Designing a minibinder for the UPF0342 protein BR63_02195

The surface that our binder covered on BR63_02195, a UPF0342 protein from Clostridia, was formed mainly by two helical stretches. One displayed leucines and methionines among glutamines and a threonine. The other offered aromatic rings and small alanines, interspersed with polar and charged side chains. Against this surface we had a minibinder of 66 residues, folded into three helices. The structures and binding outcomes described here all came from computational prediction, and none was measured.

The target sequence was: MVYDKAHELAKALRFSPEYRQFKEAKEKISRNPESQKILEDFHKKQLEIQTMQMLGKEIPPEKMREYEKMSEILNYHPSVREFLQAEYKIAQMFADIQKILAEALDLELPKNE

The starting binder was: SKKELAKYSLSLQRRFAKAYEKKYGKADEESLLKYLEKMAKSSGAGSYTYEMLRMQGIIVLSAPMD

Each round introduced one or two mutations into the template, meaning the best design up to that point, and the variant was judged against that template.

Round 1 made the mutation Q56H, in the binder's third helix, and the variant outperformed the starting design in silico. The glutamine had only grazed target Q98. The histidine formed a hydrogen bond to that residue and also rested against target A95, while binder R14 picked up a contact with target G56. A flat ring with polar nitrogens plausibly suited a spot where a methyl group lay beside an amide. H56 became part of the template.

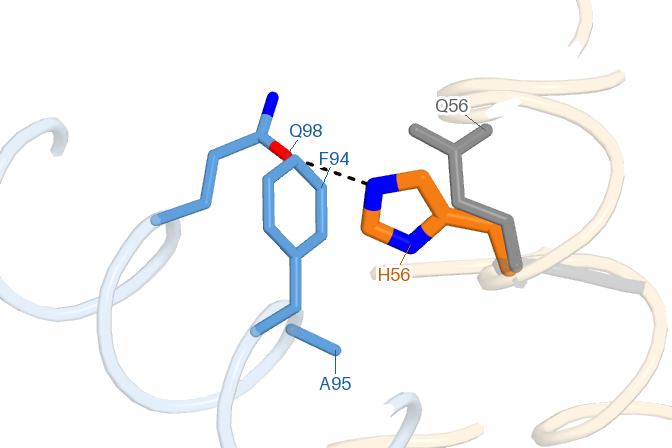
Q56H is shown with target F94, A95 and Q98, with the old side chain in gray, the new one in orange and the target residues in blue. The close-ups each come from a single predicted structure, whose polar contacts are dashed; a bond that most other predictions lack is treated as absent in the text.

Round 2 tried L61I, further along the same helix, and it was predicted to weaken binding severely. The leucine had nestled against target Q46 and Y67. With isoleucine, the binder could not be placed reliably, so there were no new contacts to interpret. These side chains are the same size, but isoleucine branches closer to the backbone, which suggested that shape mattered here and greasiness alone was insufficient. L61 stayed.

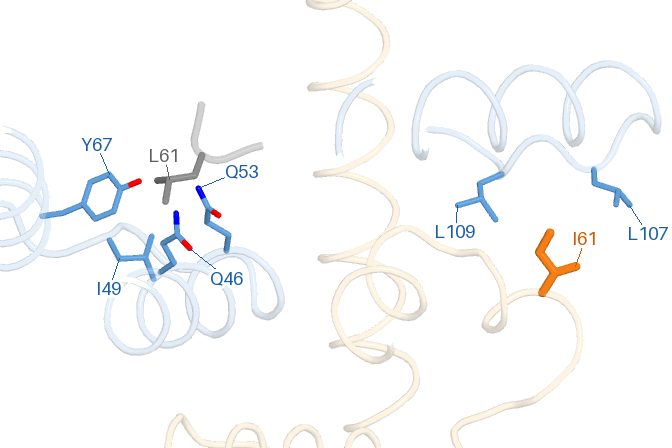
L61I is shown near target Q46, I49, Q53 and Y67, with the variant laid onto the earlier design's pose.

In round 3, F16I+L32A changed the first and second helices together, and the pair underperformed the template by a wide margin in silico. Binder F16 had leaned on target M54, whereas isoleucine found no lasting partner. Binder L32 had spanned target T51, M54 and L55, whereas alanine reached only T51. New contacts with the target loop at E108 and P110 evidently did not compensate. Stripping hydrophobic cover from target M54 was a likely cause, although neither mutation could be blamed individually. Both were dropped.

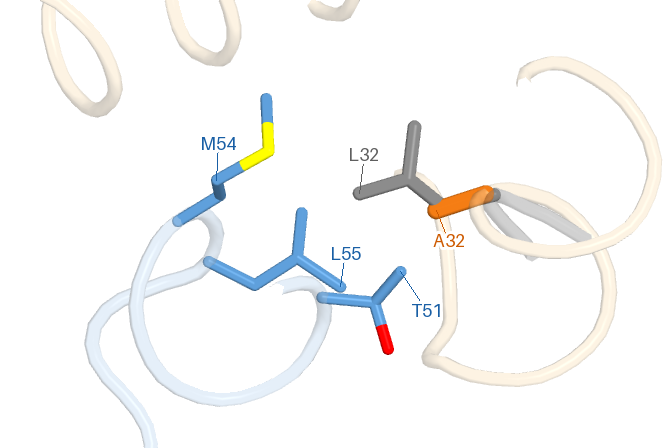
L32A is shown with target T51, M54 and L55.

Round 4 brought R14I to the first helix, and predicted binding was essentially unchanged. The arginine had hydrogen bonded to the backbone of target Q53 and lain against target M54 and G56. Isoleucine merely brushed Q53 and M54. Meanwhile, binder L36 and L53 gained contact with target M54, and binder V60 with target Q53. Either the hydrogen bond contributed little or this new packing offset its loss. The template kept R14.

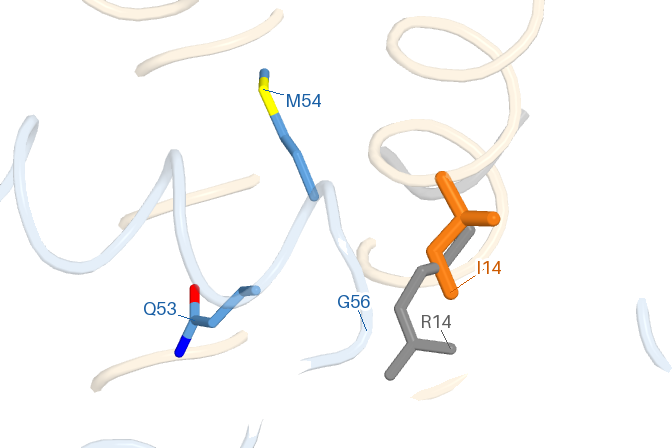
R14I is shown with target Q53, M54 and G56.

Round 5 reversed a charge in the second helix with E37K, and the variant ran level with the template in silico. The glutamate's salt bridge to target K44 disappeared, and the lysine lay against target L47, presumably through the hydrocarbon part of its side chain. Salt bridges that compete with water often yield little net benefit, which may explain why this one was dispensable. The mutation was not adopted.

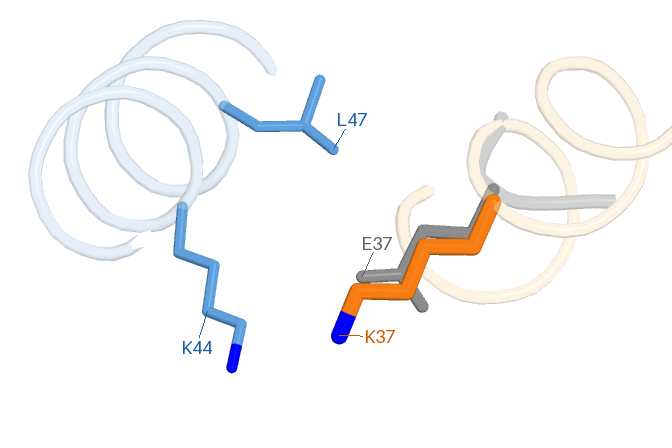
E37K is shown with target K44 and L47.

Round 6 combined Y8L+A17I, both in the first helix, and the combination was predicted to weaken binding. Binder Y8 had lain along target Q98 and K99; leucine kept K99 but traded Q98 for target P110. At binder position 17, isoleucine retained the alanine's contact with target M54 and added L55. Among the losses elsewhere, binder H56 came away from target A95. Losing the ring or crowding a small site might have shifted the binder, but the two effects could not be separated. Y8 and A17 remained.

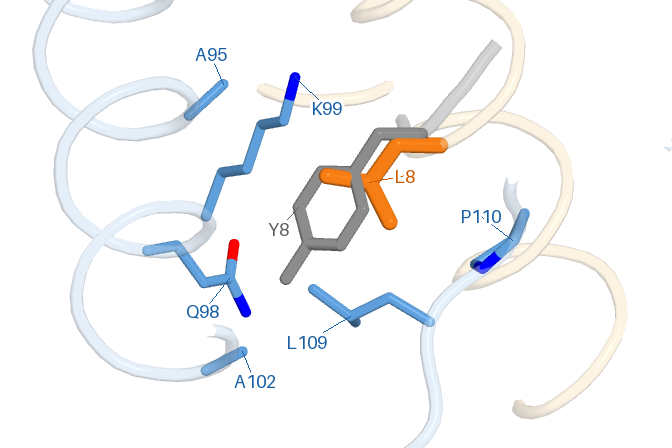
Y8L is shown with target A95, Q98, K99, A102, L109 and P110.

In round 7, the third-helix mutation M52I made no appreciable difference to predicted binding. Methionine and isoleucine both sat against target F94, so that ring seemed to accept either a flexible or a branched hydrophobic partner. The template was left as it was.

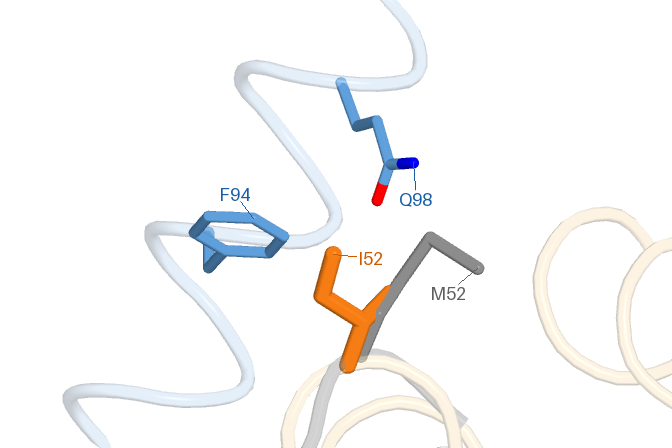
Binder M52I is shown with target F94 and Q98.

Round 8 paired mutations in the first and second helices, Q13L+E29Y, and this variant outperformed the template in silico. Binder L13 gave up the glutamine's hydrogen bond to target Q50 but still pressed against Q50 and M54. Binder E29 had touched target M52 and formed a salt bridge with target K57; tyrosine left K57 and spread across target E48, T51 and M52. Both mutations thus exchanged a polar interaction for more hydrophobic packing, a plausible advantage on this greasy stretch, though the round alone could not apportion credit. Binder E37 also lost its bridge to target K44. Both mutations were carried forward.

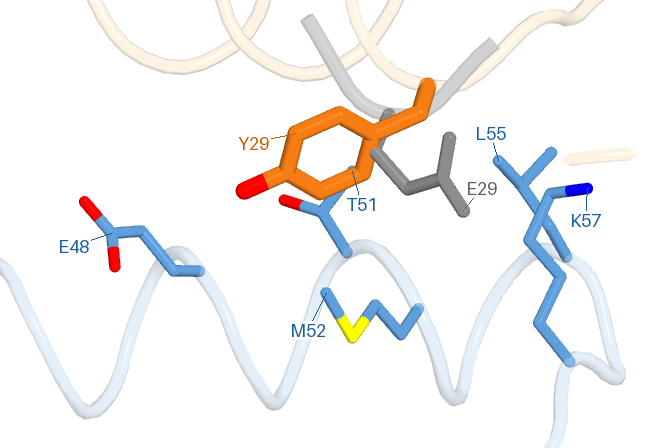
E29Y is shown with target E48, T51, M52, L55 and K57.

Round 9 tested R15Q in the first helix, and the variant matched the new template in silico. The arginine had skimmed the target loop at E108, L109 and P110, and the glutamine settled against P110. That firmer contact apparently counted for little, so R15 was retained.

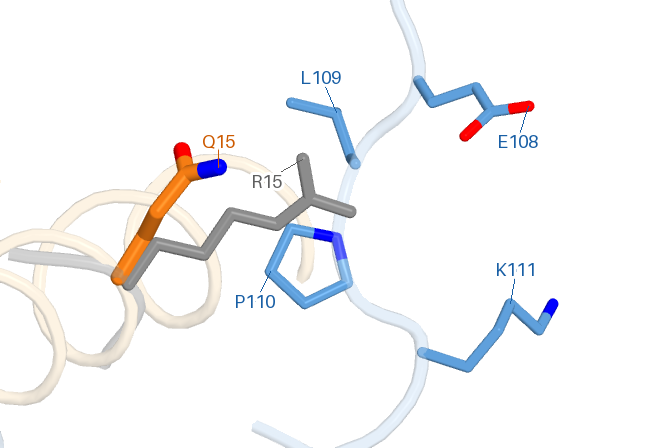
R15Q is shown with target E108, L109, P110 and K111.

Round 10 introduced P64L near the end of the third helix, and it was predicted to strengthen binding. The proline had made no consistent contact, whereas leucine reached target Q53. Other packing appeared too: binder L61 regained target Q46, binder M65 met target Y67, and binder L36 met target M54. Because proline lacks the backbone hydrogen that helical hydrogen bonding needs, the gain may have reflected a better-formed helix end as well as the new side chain. L64 joined the template.

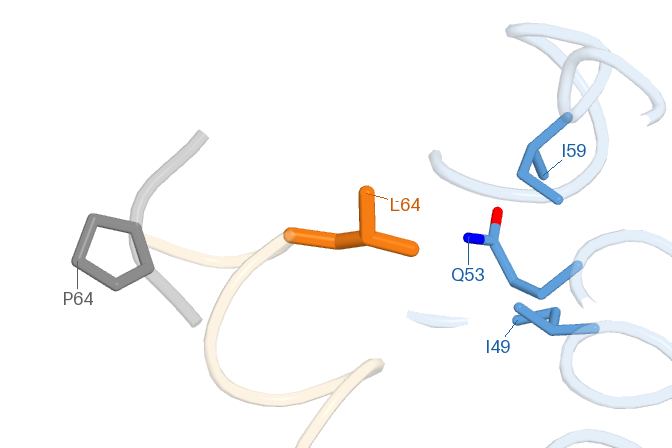
P64L is shown near target I49, Q53 and I59, with the old binder laid onto the new pose.

Round 11 shortened an acidic side chain in the second helix with E37D, and predicted binding held steady. In this template, the glutamate made only glancing contact with target K44 and L47, and the aspartate just skirted L47. Together with the earlier lysine result, this suggested that the position bore little load. E37 stayed.

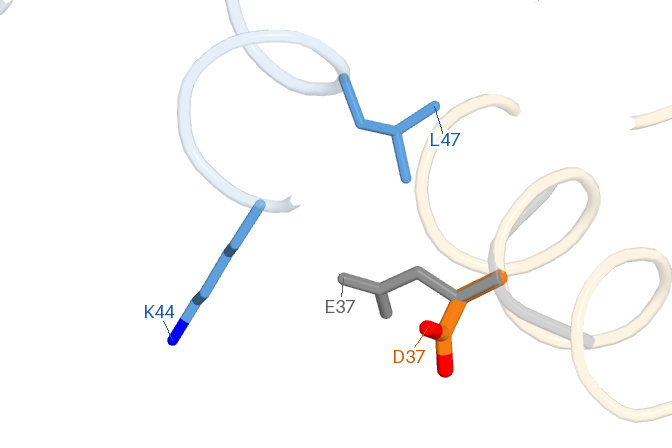
E37D is shown with target K44 and L47.

In round 12, K2Y+L36W was predicted to weaken binding greatly. Binder K2, at the start of the first helix, had hardly reached target Y88 and Q92, and tyrosine held no stable contact. In the second helix, W36 touched target L47 and M54 just as leucine had, but binder L13 lost its contact with target Q50. The bulky tryptophan may have wedged the surfaces apart, although a contribution from K2Y could not be excluded. Neither mutation was kept.

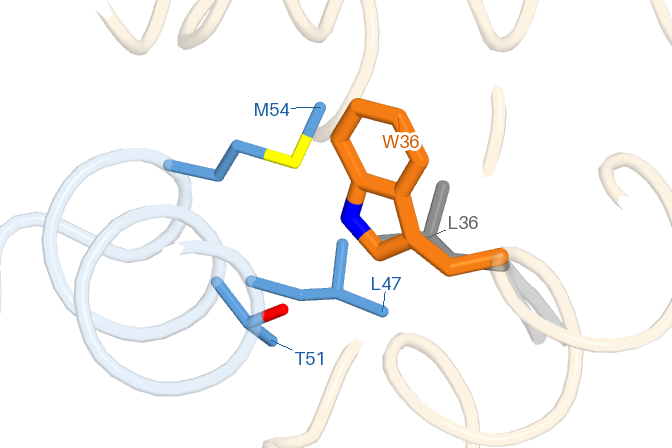
L36W is shown with target L47, T51 and M54.

Round 13 restored the original residue with Y29E, and the variant was on a par with the template in silico. The tyrosine's packing against target E48, T51 and M52 gave way to the old salt bridge with target K57, so the two arrangements appeared interchangeable. This pointed to Q13L as the likelier source of the gain in round 8, with the caveat that the template had since acquired L64. Y29 remained in place.

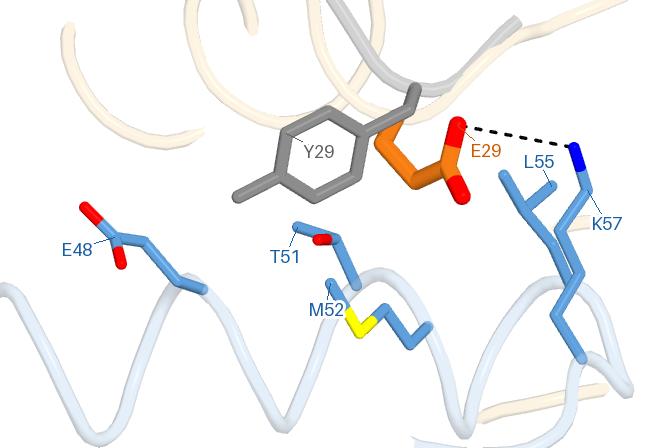
Y29E is shown with target E48, T51, M52, L55 and K57.

Round 14 repeated R15Q on the template containing L64, and once again the mutation was neutral in silico. Arginine lightly touched target E108, and glutamine lightly touched target P110. Neither seemed to grip that loop enough to matter, and the template kept its arginine.

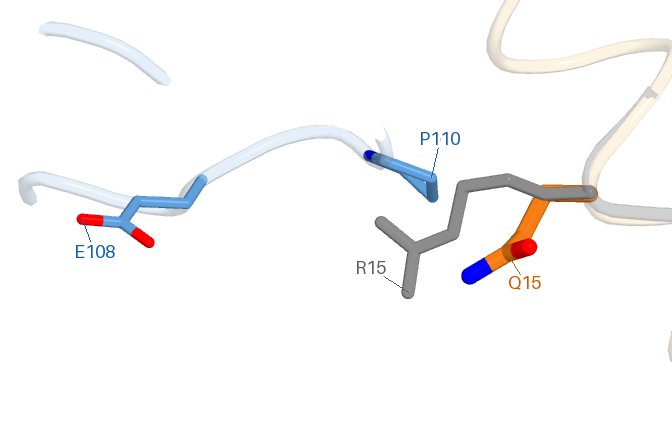
R15Q is shown with target E108 and P110.

Round 15 made the single mutation L36F in the second helix, and it underperformed the template in silico. Phenylalanine had the same partners as leucine, target L47 and M54, so the contacts did not explain the decline. One reading was that a rigid aromatic ring fitted this space poorly. That agreed with the larger drop for the tryptophan variant, though that design had carried a second mutation. L36 was retained.

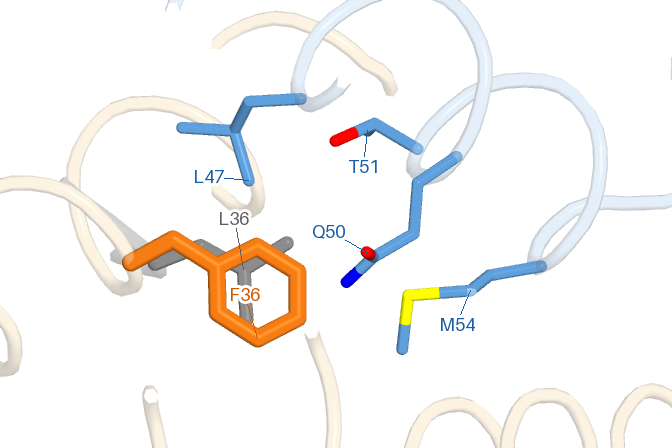
L36F is shown with target L47, Q50, T51 and M54.

Round 16 trimmed a first-helix side chain with L5V, leaving predicted binding about where it was. Leucine had covered target A95 and D96, while valine reached only A95. Contact between a hydrocarbon side chain and the charged aspartate had probably been worth little. The mutation was not carried forward.

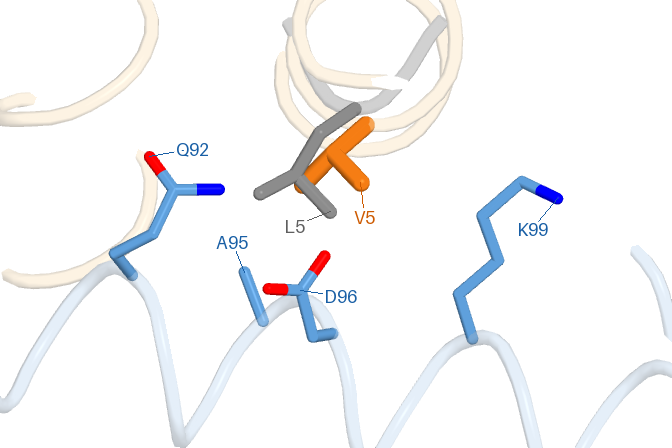
L5V is shown with target Q92, A95, D96 and K99.

The best design overall was therefore the template from round 10, carrying Q13L+E29Y+Q56H+P64L. It far outperformed the starting binder in silico, and its interface was predicted with confidence.

Its sequence was: SKKELAKYSLSLLRRFAKAYEKKYGKADYESLLKYLEKMAKSSGAGSYTYEMLRMHGIIVLSALMD

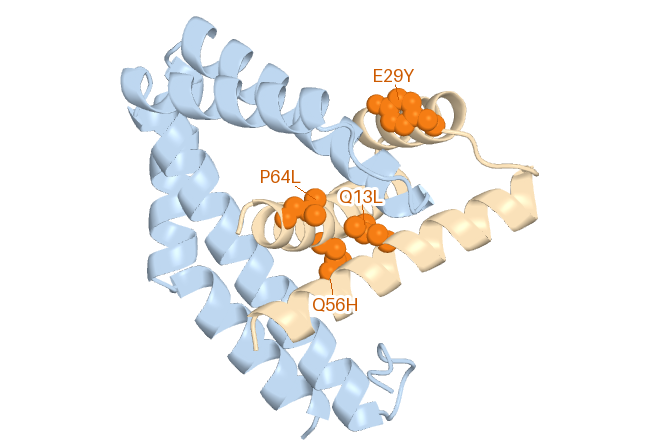
The whole final complex is shown with the target in pale blue, the binder in pale orange and the side chains that differ from the start as orange spheres.

So what did this target want from a binder? The predictions favored close hydrophobic cover around target M54 and its neighbors L47, T51 and L55. Binder L13, F16, A17, L32 and L36 supplied it, with leucine preferred over phenylalanine at position 36; the evidence for the others came from paired mutations. Along the third helix, the predictions favored a polar ring at position 56, where histidine met target A95 and Q98, leucine at 61 against target Q46, I49 and Y67, and leucine over proline at 64 beside target Q53. Binder M55, I58 and I59 covered the patch around target Y88, A91 and F94, and binder R54 paired with target H43 and E87, but these positions went untested.

The predictions were indifferent to the substitutions tried at binder positions 5, 14, 15, 37 and 52, and to tyrosine versus glutamate at 29, so salt bridges to target K44 and K57 appeared optional. They counseled against isoleucine at 61, against shrinking positions 16 and 32 together, against removing the ring at 8 while enlarging 17, and against aromatic bulk at 36. On this surface, the favored hydrophobic side chains were those whose size and branching appeared to fit the space available.